# Minibinder design review: PTS family porter, EIIA component, from Pasteurellaceae

Target, PTS family porter, EIIA component: MKFTELLTPETIRQGMISSSKKRVFESIARIVEEQLHMENGEQCCFDCLFTREKLGNSGLGGGVAMPKGRLPNGGKPIGVFIQLESPIDYDAADKREVDLIFAVLVPENMCGDYVQYLPTLAENLVDKSLCKQLRAAKSADEIWGVFSHYDQCESEEIEADEEDSPSLAPESGSEE

Starting design, a 64-residue minibinder: NYFLYYFLVEILMEFKEYIVRFILREIERSDDERINRRLYRLIVMLDEAVYEIIMELRKEFFGQ

The predicted pose of the binder on its target:
């Protein structure tokens, strides 16, 4: 699963000002509601994110977080990416403040199909070169371009490796 | 059985936190970015596994 399969330019925010994790989750929920057009979608999405976060802090280290939620209604998985202008307290295990947030919302009826890709998504998201470019980006379109280029390069590496033995991605070593 | 549920969840969360902290310390000690990315992957796998166990416990104790 690639970043651009979850994101659109409309679910990306650059230089957002927010004071807390809770307010970031509120912003994420509003963005998701705009995309899904669900009744009470904002409240539903916020509750899913907040409840899940209480059962496991989503900080990945290095100022990066990947909050997750399981939506009770049908639809498709949706990603939201936020670059904060200033990092916030997140209570991450490495005690660093967070400025890069990639939220993933998956319909509960599709969790078996998508939850297996969350570790790969996180592995890619903490790539130091990717994070440097995401932090340097000055617009949502530029962030979209960064993710698109990363996904393109990842596809080219997979195609080169598959000449010998195509296999499932989890064991595929990335040198990035 | 509410007490047992909350006791088991608390133990699971504390155990997970201990393991995650250990893995993050190994990441800090290592210069091998390839290994470190795999360790971040492991943290997410653990987090999802603990979450699934907690959801099964809720179903067991409360009949979700």
């Amino acid at each position: 699963m690639k970043f651009t399969e979850l994101l659109t330019p409309e679910t990306i925010r650059q230089g957002m000002i927010s004071s807390s994790k809770k307010r970031v989750f509120e912003s994420i929920a509003r963005i998701v509601e705009e995309q899904l057009h669900m009744e009470n979608g904002e409240q539903c999405c916020f509750d899913c994110l907040f409840t899940r976060e209480k059962l496991g802090n989503s900080g990945l280290g290095g100022g990066v977080a990947m909050p997750k939620g399981r939506l009770p209604n049908g639809g498709k998985p949706i990603g939201v990416f936020i670059q904060l202008e200033s990092p916030i307290d997140y209570d991450a295990a490495d005690k660093r403040e967070v400025d890069l947030i990639f939220a993933v919302l998956v319909p509960e009826n599709m969790c078996g199909d998508y939850v297996q890709y969350l570790p790969t998504l996180a592995e890619n998201l903490v790539d130091k070169s990717l994070c440097k470019q995401l932090r340097a980006a000055k617009s949502a379109d530029e962030i979209w371009g960064v993710f698109s280029h990363y996904d393109q390069c990842e596809s080219e590496e997979i195609e080169a490796d598959e000449e010998d033995s195509p296999s499932l991605a989890p064991e595929s070593g990335s040198e990035e | 059985n509410y007490f047992l549920y909350y006791f088991l969840v608390e133990i699971l969360m504390e155990f997970k936190e201990y393991i995650v902290r250990f893995i993050l310390r190994e990441i800090e000690r290592s210069d091998d970015e390839r290994i470190n990315r795999r360790l971040y992957r492991l943290i997410v796998m653990l987090d999802e596994a603990v979450y699934e166990i907690i959801m099964e416990l809720r179903k067991e104790f409360f009949g979700q």

Every structure here is a computer model, and every binding effect is a prediction scored from such models, not a laboratory measurement.

## Helix 1 beside L55, helix 2 beside the basic patch

The first round makes one mutation, K16Q, on the binder's helix 1. Predicted affinity of the binder for the target following K16Q, with the starting design as reference, increases. In the starting design, the K16 side chain hydrogen-bonds to the backbone of the target's L55. Q16 gives that up and only grazes L55 and G56. The gains appear further along helix 1, where the binder's V20 now rests on the target's A93 and L24 reaches G61 and D94. The better apolar fit there may outweigh the lost hydrogen bond, but that is an inference, since some helix 2 contacts thin out as well. K16Q is carried forward as the parent sequence.

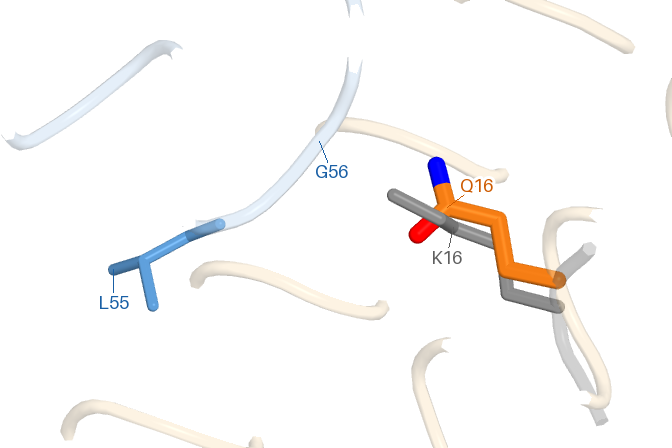
K16Q beside the target's L55 and G56, with the old side chain in gray, the new one in orange and the target's residues in blue. Only one of the repeated predictions is pictured each time, with dashes for its possible hydrogen bonds; only those that persist from model to model count as bonds in the text.

The next round pairs E33R with E48L, both on the binder's helix 2. Affinity annotation (E33R, E48L): no departure from the parent sequence, as predicted. E33 sits close to the target's D127, acid facing acid, and R33 turns that into a salt bridge. E48 forms a salt bridge with the target's R52 while lying against V115 and L118. L48 loses the charge pairing but keeps both apolar neighbors and adds P119. A gain at one position could be hiding a loss at the other, and the pair cannot separate them. The parent stays as it was.

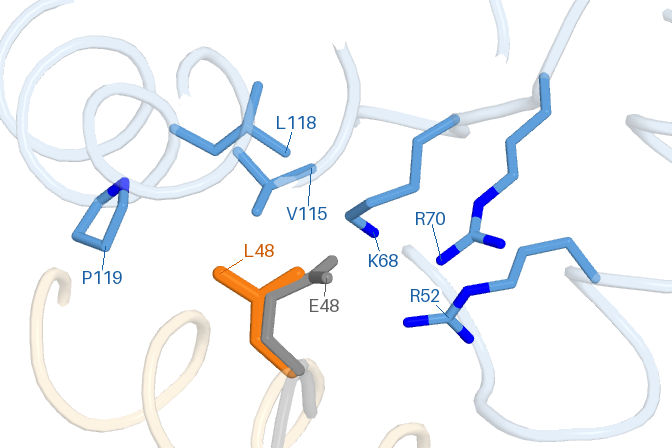
E48L beside the target's R52, K68, R70, V115, L118 and P119.

The following round combines M13Q and Q16E on helix 1 with E33D on helix 2. Quick pass on M13Q, Q16E and E33D: predicted to hurt binding, and by a large margin. M13 rests on the target's L55, and Q13 still does, though a polar amide is probably a poorer partner for leucine than methionine is. E16 touches L55 only lightly, much as Q16 did, and D33 is too short to hold any steady contact. The A93, G61 and D94 contacts made by the binder's V20 and L24 also disappear. Three mutations arrive together, so none can be blamed alone. The set is dropped.

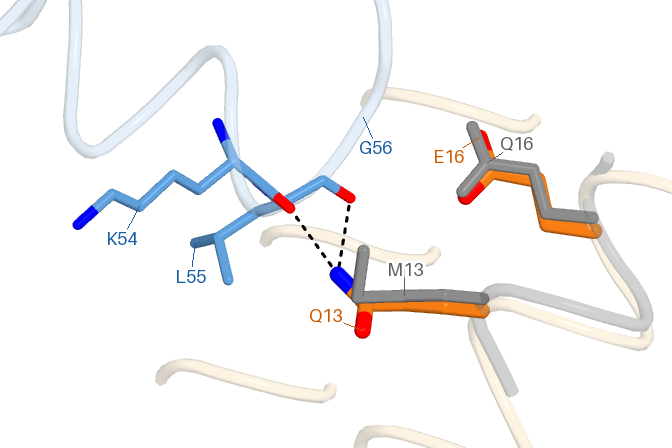
M13Q and Q16E beside the target's K54, L55 and G56.

## Helix 2 along P119, T120 and E123

This round makes Y2I near the start of helix 1, with R41K and M45I on helix 2. Predicted affinity for the target after Y2I, R41K and M45I: reduced. Position 2 has no steady contact with the target before or after. R41 is a busy residue: it lies against the target's P119 and E123, hydrogen-bonds to T120 and forms a salt bridge with E123. K41 keeps the salt bridge and the packing but loses the hydrogen bond. I45 rests on P119 just as M45 did. The lost hydrogen bond makes R41K the likeliest weak point, though no variant here isolates it. The parent is unchanged.

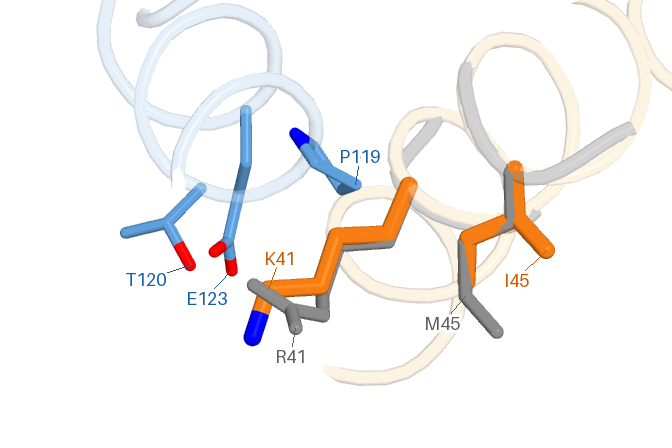
R41K and M45I beside the target's P119, T120 and E123.

Next come M13E on helix 1 and Y51F on helix 2. Predicted affinity of the binder for the target following M13E and Y51F, with the parent sequence as reference, decreases sharply. M13 sits against the target's L55, while E13 makes only slight contact with L55 and K54. Y51 lies across the target's R52, L55 and R70, and F51 keeps all three neighbors. On contacts alone, M13E looks the more damaging, because a charged acid is a poor match for leucine. The loss of the tyrosine hydroxyl could still matter, and the two are not tested apart. Neither is kept.

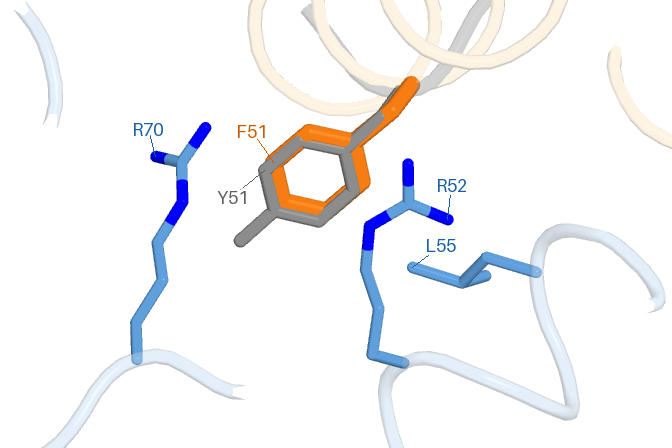
Y51F beside the target's R52, L55 and R70.

The next round changes three helix 2 positions at once: R37M, I43L and V44I. Affinity annotation (R37M, I43L, V44I): predicted to be a steep decline from the parent sequence. R37 forms salt bridges with the target's E123 and D127 and hydrogen-bonds to N124. M37 still lies against E123 but can make none of those polar links. I44 actually gains neighbors, reaching L60 and A122 as well as L118 and P119, while position 43 matters little in either form. The likely reason for the drop is the positive charge removed from an acidic stretch of the target, though the three changes are not separated. The parent stays in place.

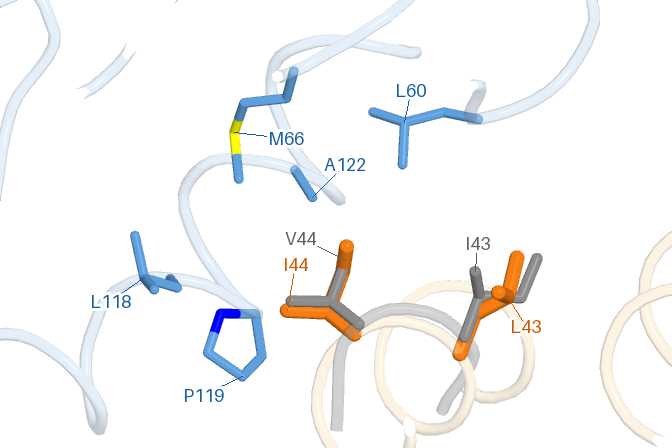
V44I and I43L beside the target's L60, M66, L118, P119 and A122.

## Helix 1 from A93 back to L55

This round makes a single mutation, V20S, on helix 1. Quick pass on V20S: predicted to hurt binding. V20 rests on the target's A93, a small apolar residue in a loop. S20 is smaller and polar, and it holds no steady contact with the target. Because the mutation stands alone, the predicted loss belongs to this position, and the missing apolar contact is the simplest explanation. V20 stays.

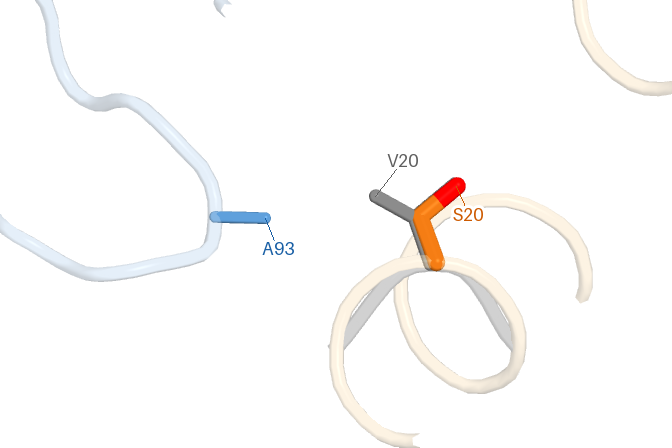
V20S beside the target's A93.

The next round sets I11R and M13I on helix 1 alongside E33Y on helix 2. Predicted affinity for the target after I11R, M13I and E33Y: unchanged. Position 11 has no steady contact with the target as isoleucine or as arginine. I13 sits on the target's L55 as M13 did, swapping one apolar side chain for another. Y33 leaves the neighborhood of D127, which removes an acid facing an acid but puts no steady contact in its place. Nothing in these contacts points to a clear gain or loss. The parent is retained.

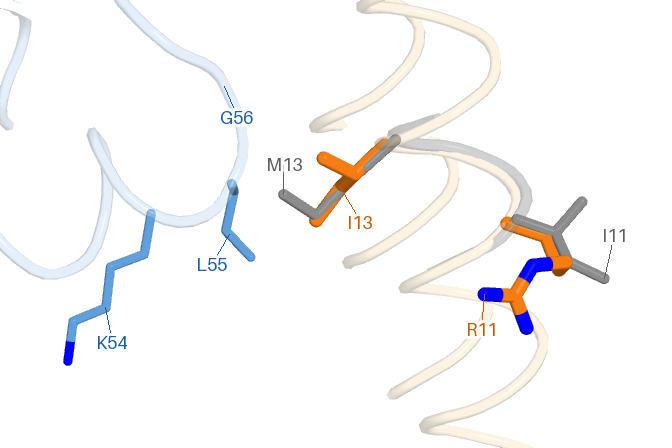
M13I and I11R beside the target's K54, L55 and G56.

The following round joins M13V on helix 1 with M45I on helix 2. Affinity of the binder for the target following M13V and M45I, with the parent sequence as reference, is predicted to increase. V13 still rests on the target's L55, and I45 still rests on P119, so the contacts are the same before and after. Both mutations replace a flexible methionine with a stiffer, branched apolar side chain, which may cost less to hold in place. That is only an inference, and the credit belongs to the pair. Both are carried forward into the new parent sequence.

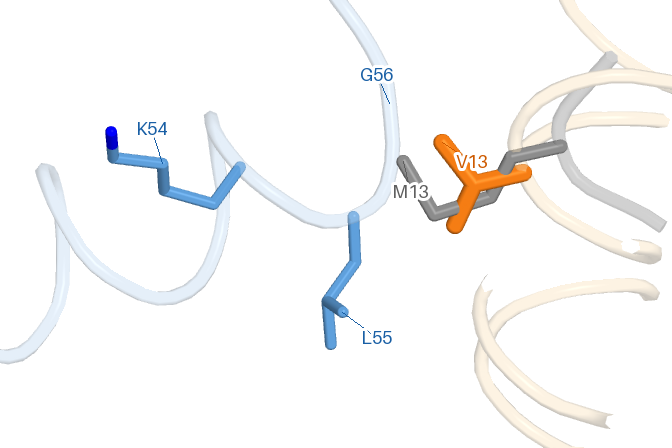
M13V beside the target's K54, L55 and G56.

## Helix 2 from D127 to the basic strands

This round makes I23M on helix 1, with E33R and V50I on helix 2. Affinity annotation (I23M, E33R, V50I): no departure from the parent sequence is predicted. In the present parent, E33 forms a salt bridge with the target's K128. R33 switches partners and pairs with D127 instead, so one charge pairing replaces another. Position 23 holds no steady contact in either form, and position 50 only brushes L55 in both. The even exchange at position 33 fits the flat result. The parent is not changed.

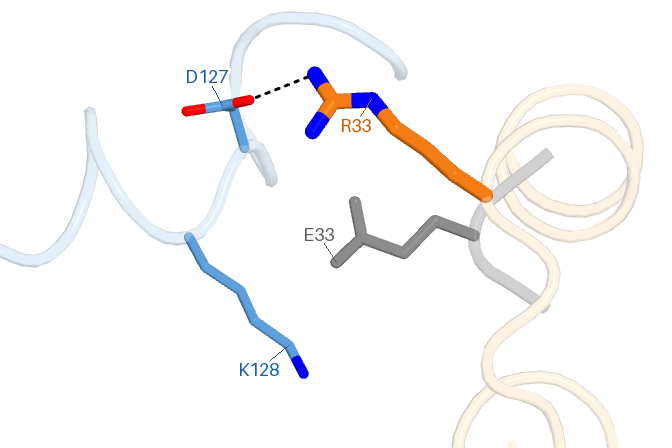
E33R beside the target's D127 and K128.

Next are three helix 2 mutations: R38E, Y40T and E48L. Quick pass on R38E, Y40T and E48L: predicted to help binding. R38 has no steady contact with the target, whereas E38 comes near the target's E123, a pairing of like charges that would not be expected to help. Y40 rests on V126, and the smaller T40 touches both V126 and A122. L48 gives up E48's salt bridges with R52 and R70, keeps V115 and L118, and adds P119. The contacts do not fully explain the gain, and it cannot be assigned to any one of the three. All three enter the parent sequence.

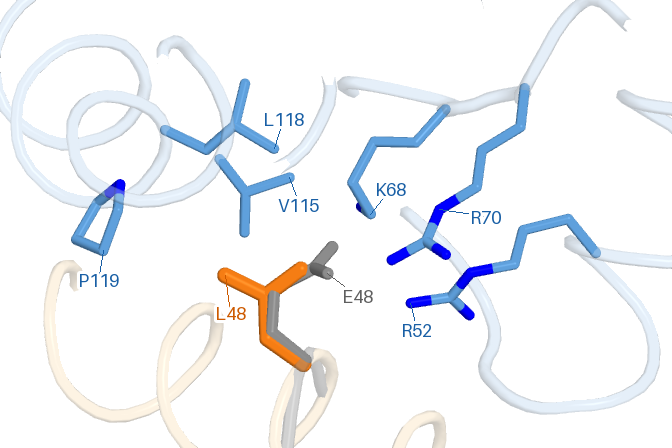
E48L beside the target's R52, K68, R70, V115, L118 and P119.

## The outer turns of both helices

This round makes one mutation, E17H, on helix 1. Predicted affinity for the target after E17H: unchanged. E17 makes slight contact with the target's A93, and H17 lies against it more fully. The extra contact brings no predicted benefit, perhaps because alanine offers so little surface to hold. E17 remains.

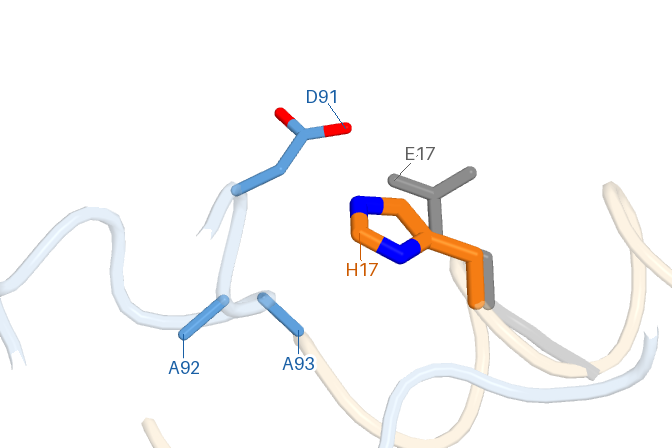
E17H beside the target's D91, A92 and A93.

The next round combines I19L and R29K on helix 1 with E56S on helix 2. Predicted affinity of the binder for the target following I19L, R29K and E56S, with the parent sequence as reference, is maintained. None of the three positions holds a steady contact with the target before or after. Two of the swaps are also conservative, apolar for apolar and basic for basic. A flat result is what such positions would suggest. The parent is kept.

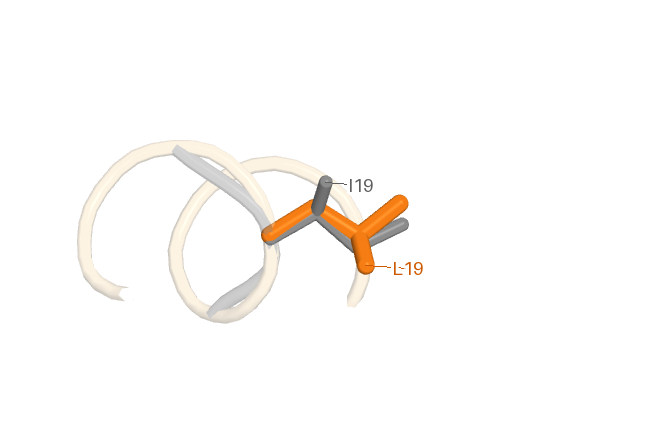
I19L on the binder's helix 1, with no target residue close enough to be drawn.

Another round changes E28K on helix 1, with R41S and Y51H on helix 2. Affinity annotation (E28K, R41S, Y51H): a large predicted decline from the parent sequence. E28 forms a salt bridge with the target's R96, though it also sits near the acidic D94, and K28 holds neither neighbor. S41 is too short and uncharged to replace arginine: the salt bridge with E123 and the hydrogen bond to T120 both vanish, leaving only P119. H51 keeps R52 but loses L55. All three positions lose contacts, so the damage is probably shared, in proportions this round cannot reveal. None is kept.

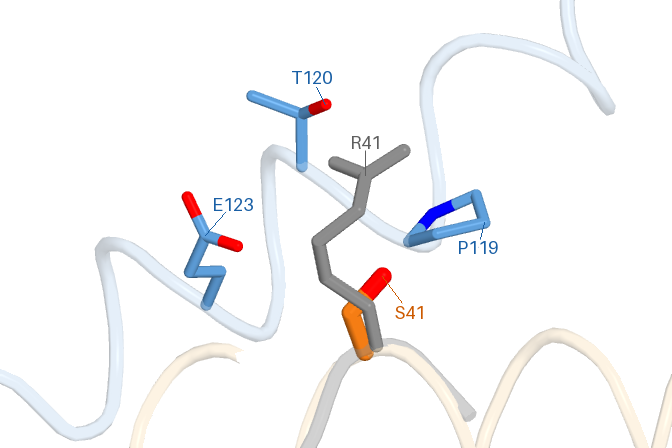
R41S beside the target's P119, T120 and E123.

This round pairs N1G, at the binder's first residue, with R21Q on helix 1. Quick pass on N1G and R21Q: predicted to be binding-neutral. Position 1 has no steady contact with the target. R21 lies against the target's A93 but sits near K95, base beside base. Q21 removes that like-charge pairing and weakens the hold on A93. The small relief and the small loss may cancel. The parent stands.

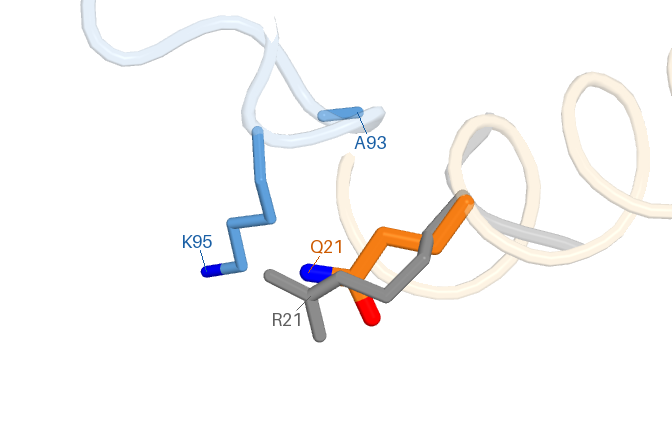
R21Q beside the target's A93 and K95.

The next round tries R21Q again, now with R29K, both on helix 1. Predicted affinity for the target after R21Q and R29K: unchanged. Q21 again drops the crowding with the target's K95 and keeps only a light touch on A93. Position 29 still faces no target residue closely. The same trade at position 21 can account for this result too. R21 and R29 both stay.

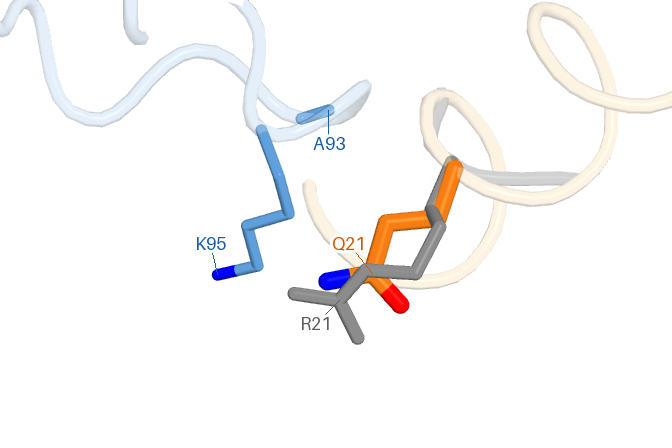
R21Q beside the target's A93 and K95, this time made together with R29K.

## The basic patch and the acidic end

This round makes a single mutation, L48E, returning helix 2 to the starting residue at that position. Affinity of the binder for the target following L48E, with the parent sequence as reference, is predicted to be maintained. E48 regains salt bridges with the target's R52 and R70 and keeps V115 and L118, while losing P119. Charge pairing and apolar packing seem to be worth about the same here. L48 remains in the parent.

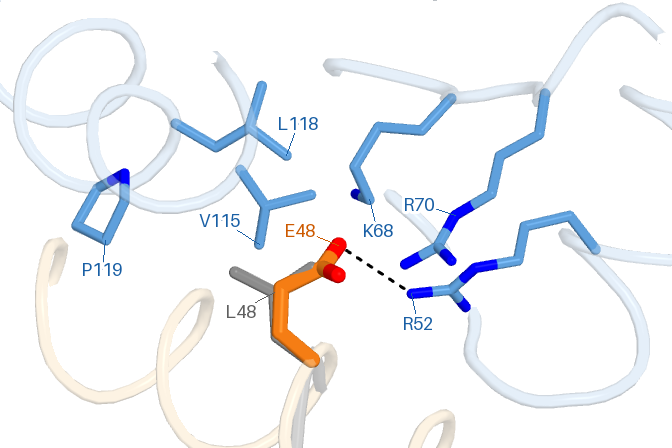
L48E beside the target's R52, K68, R70, V115, L118 and P119.

A further round joins Q16F on helix 1 with R37V on helix 2. Affinity annotation (Q16F, R37V): a predicted decline from the parent sequence. F16 sits more firmly on the target's G56 than Q16 did. V37 still lies against E123 but loses R37's salt bridge there and its hydrogen bond to N124. An uncharged side chain cannot answer the target's acid, which makes R37V the likelier cause, though the pair is not split. Neither mutation is carried forward.

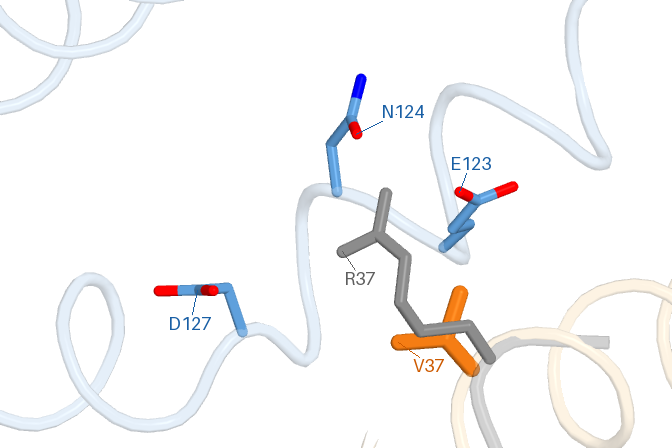
R37V beside the target's E123, N124 and D127.

## The best design overall

The best design is the parent sequence that emerged from the R38E, Y40T and E48L round. It carries K16Q, M13V, M45I, R38E, Y40T and E48L, and its predicted binding is far better than that of the starting design, with a confidently modelled interface.

Final design: NYFLYYFLVEILVEFQEYIVRFILREIERSDDERINRELTRLIVILDLAVYEIIMELRKEFFGQ

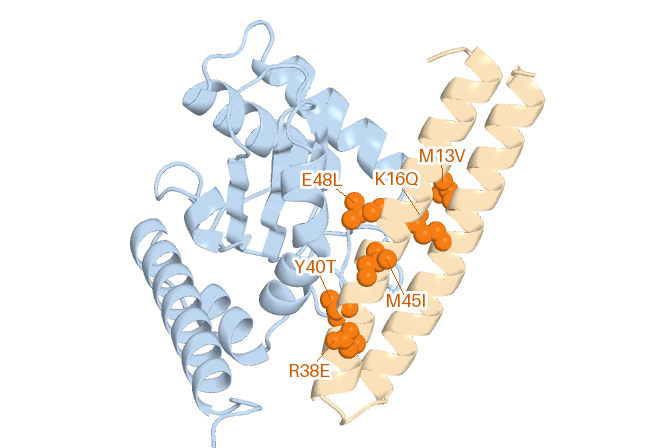
The whole final complex, with the target in pale blue, the binder in pale orange and the side chains that differ from the start as orange spheres.

## What this target wants from a binder

The predictions favor a two-helix binder that sets apolar side chains on the target's small hydrophobic spots and basic ones against its acidic end.

On helix 1, position 13 should be apolar to sit on L55. Valine and isoleucine appear in sets that hold or gain, while glutamine and glutamate appear only in sets that fall sharply. Position 20 should stay apolar against A93, the clearest lesson here because serine was tested alone. Position 16 favors glutamine over lysine, also tested alone. Glutamate and phenylalanine there appear only in losing sets, so their own effects are uncertain.

On helix 2, positions 37 and 41 are best kept as arginine, facing E123, N124 and T120. Every set that replaces either one is predicted to bind less well, though always with other changes present. Position 45 accepts isoleucine against P119, and position 44 already fits L118 and P119 as valine. Y51 is worth keeping against R52 and L55, since both sets that alter it fall far, again in company. D47, which forms salt bridges with R52 and K68, is untested and is sensibly left alone.

Some positions are forgiving. Position 48 takes leucine or glutamate about equally well, since its target neighbors are both basic and apolar. Position 33 tolerates arginine, and position 21 tolerates glutamine. Positions with no steady target contact, such as 19 and 29, offer little to gain.

The main things to avoid are polar or acidic side chains over L55, a polar one over A93, and the loss of positive charge opposite E123. A new contact is not a gain in itself: the closer fit of H17 on A93 brings no predicted improvement.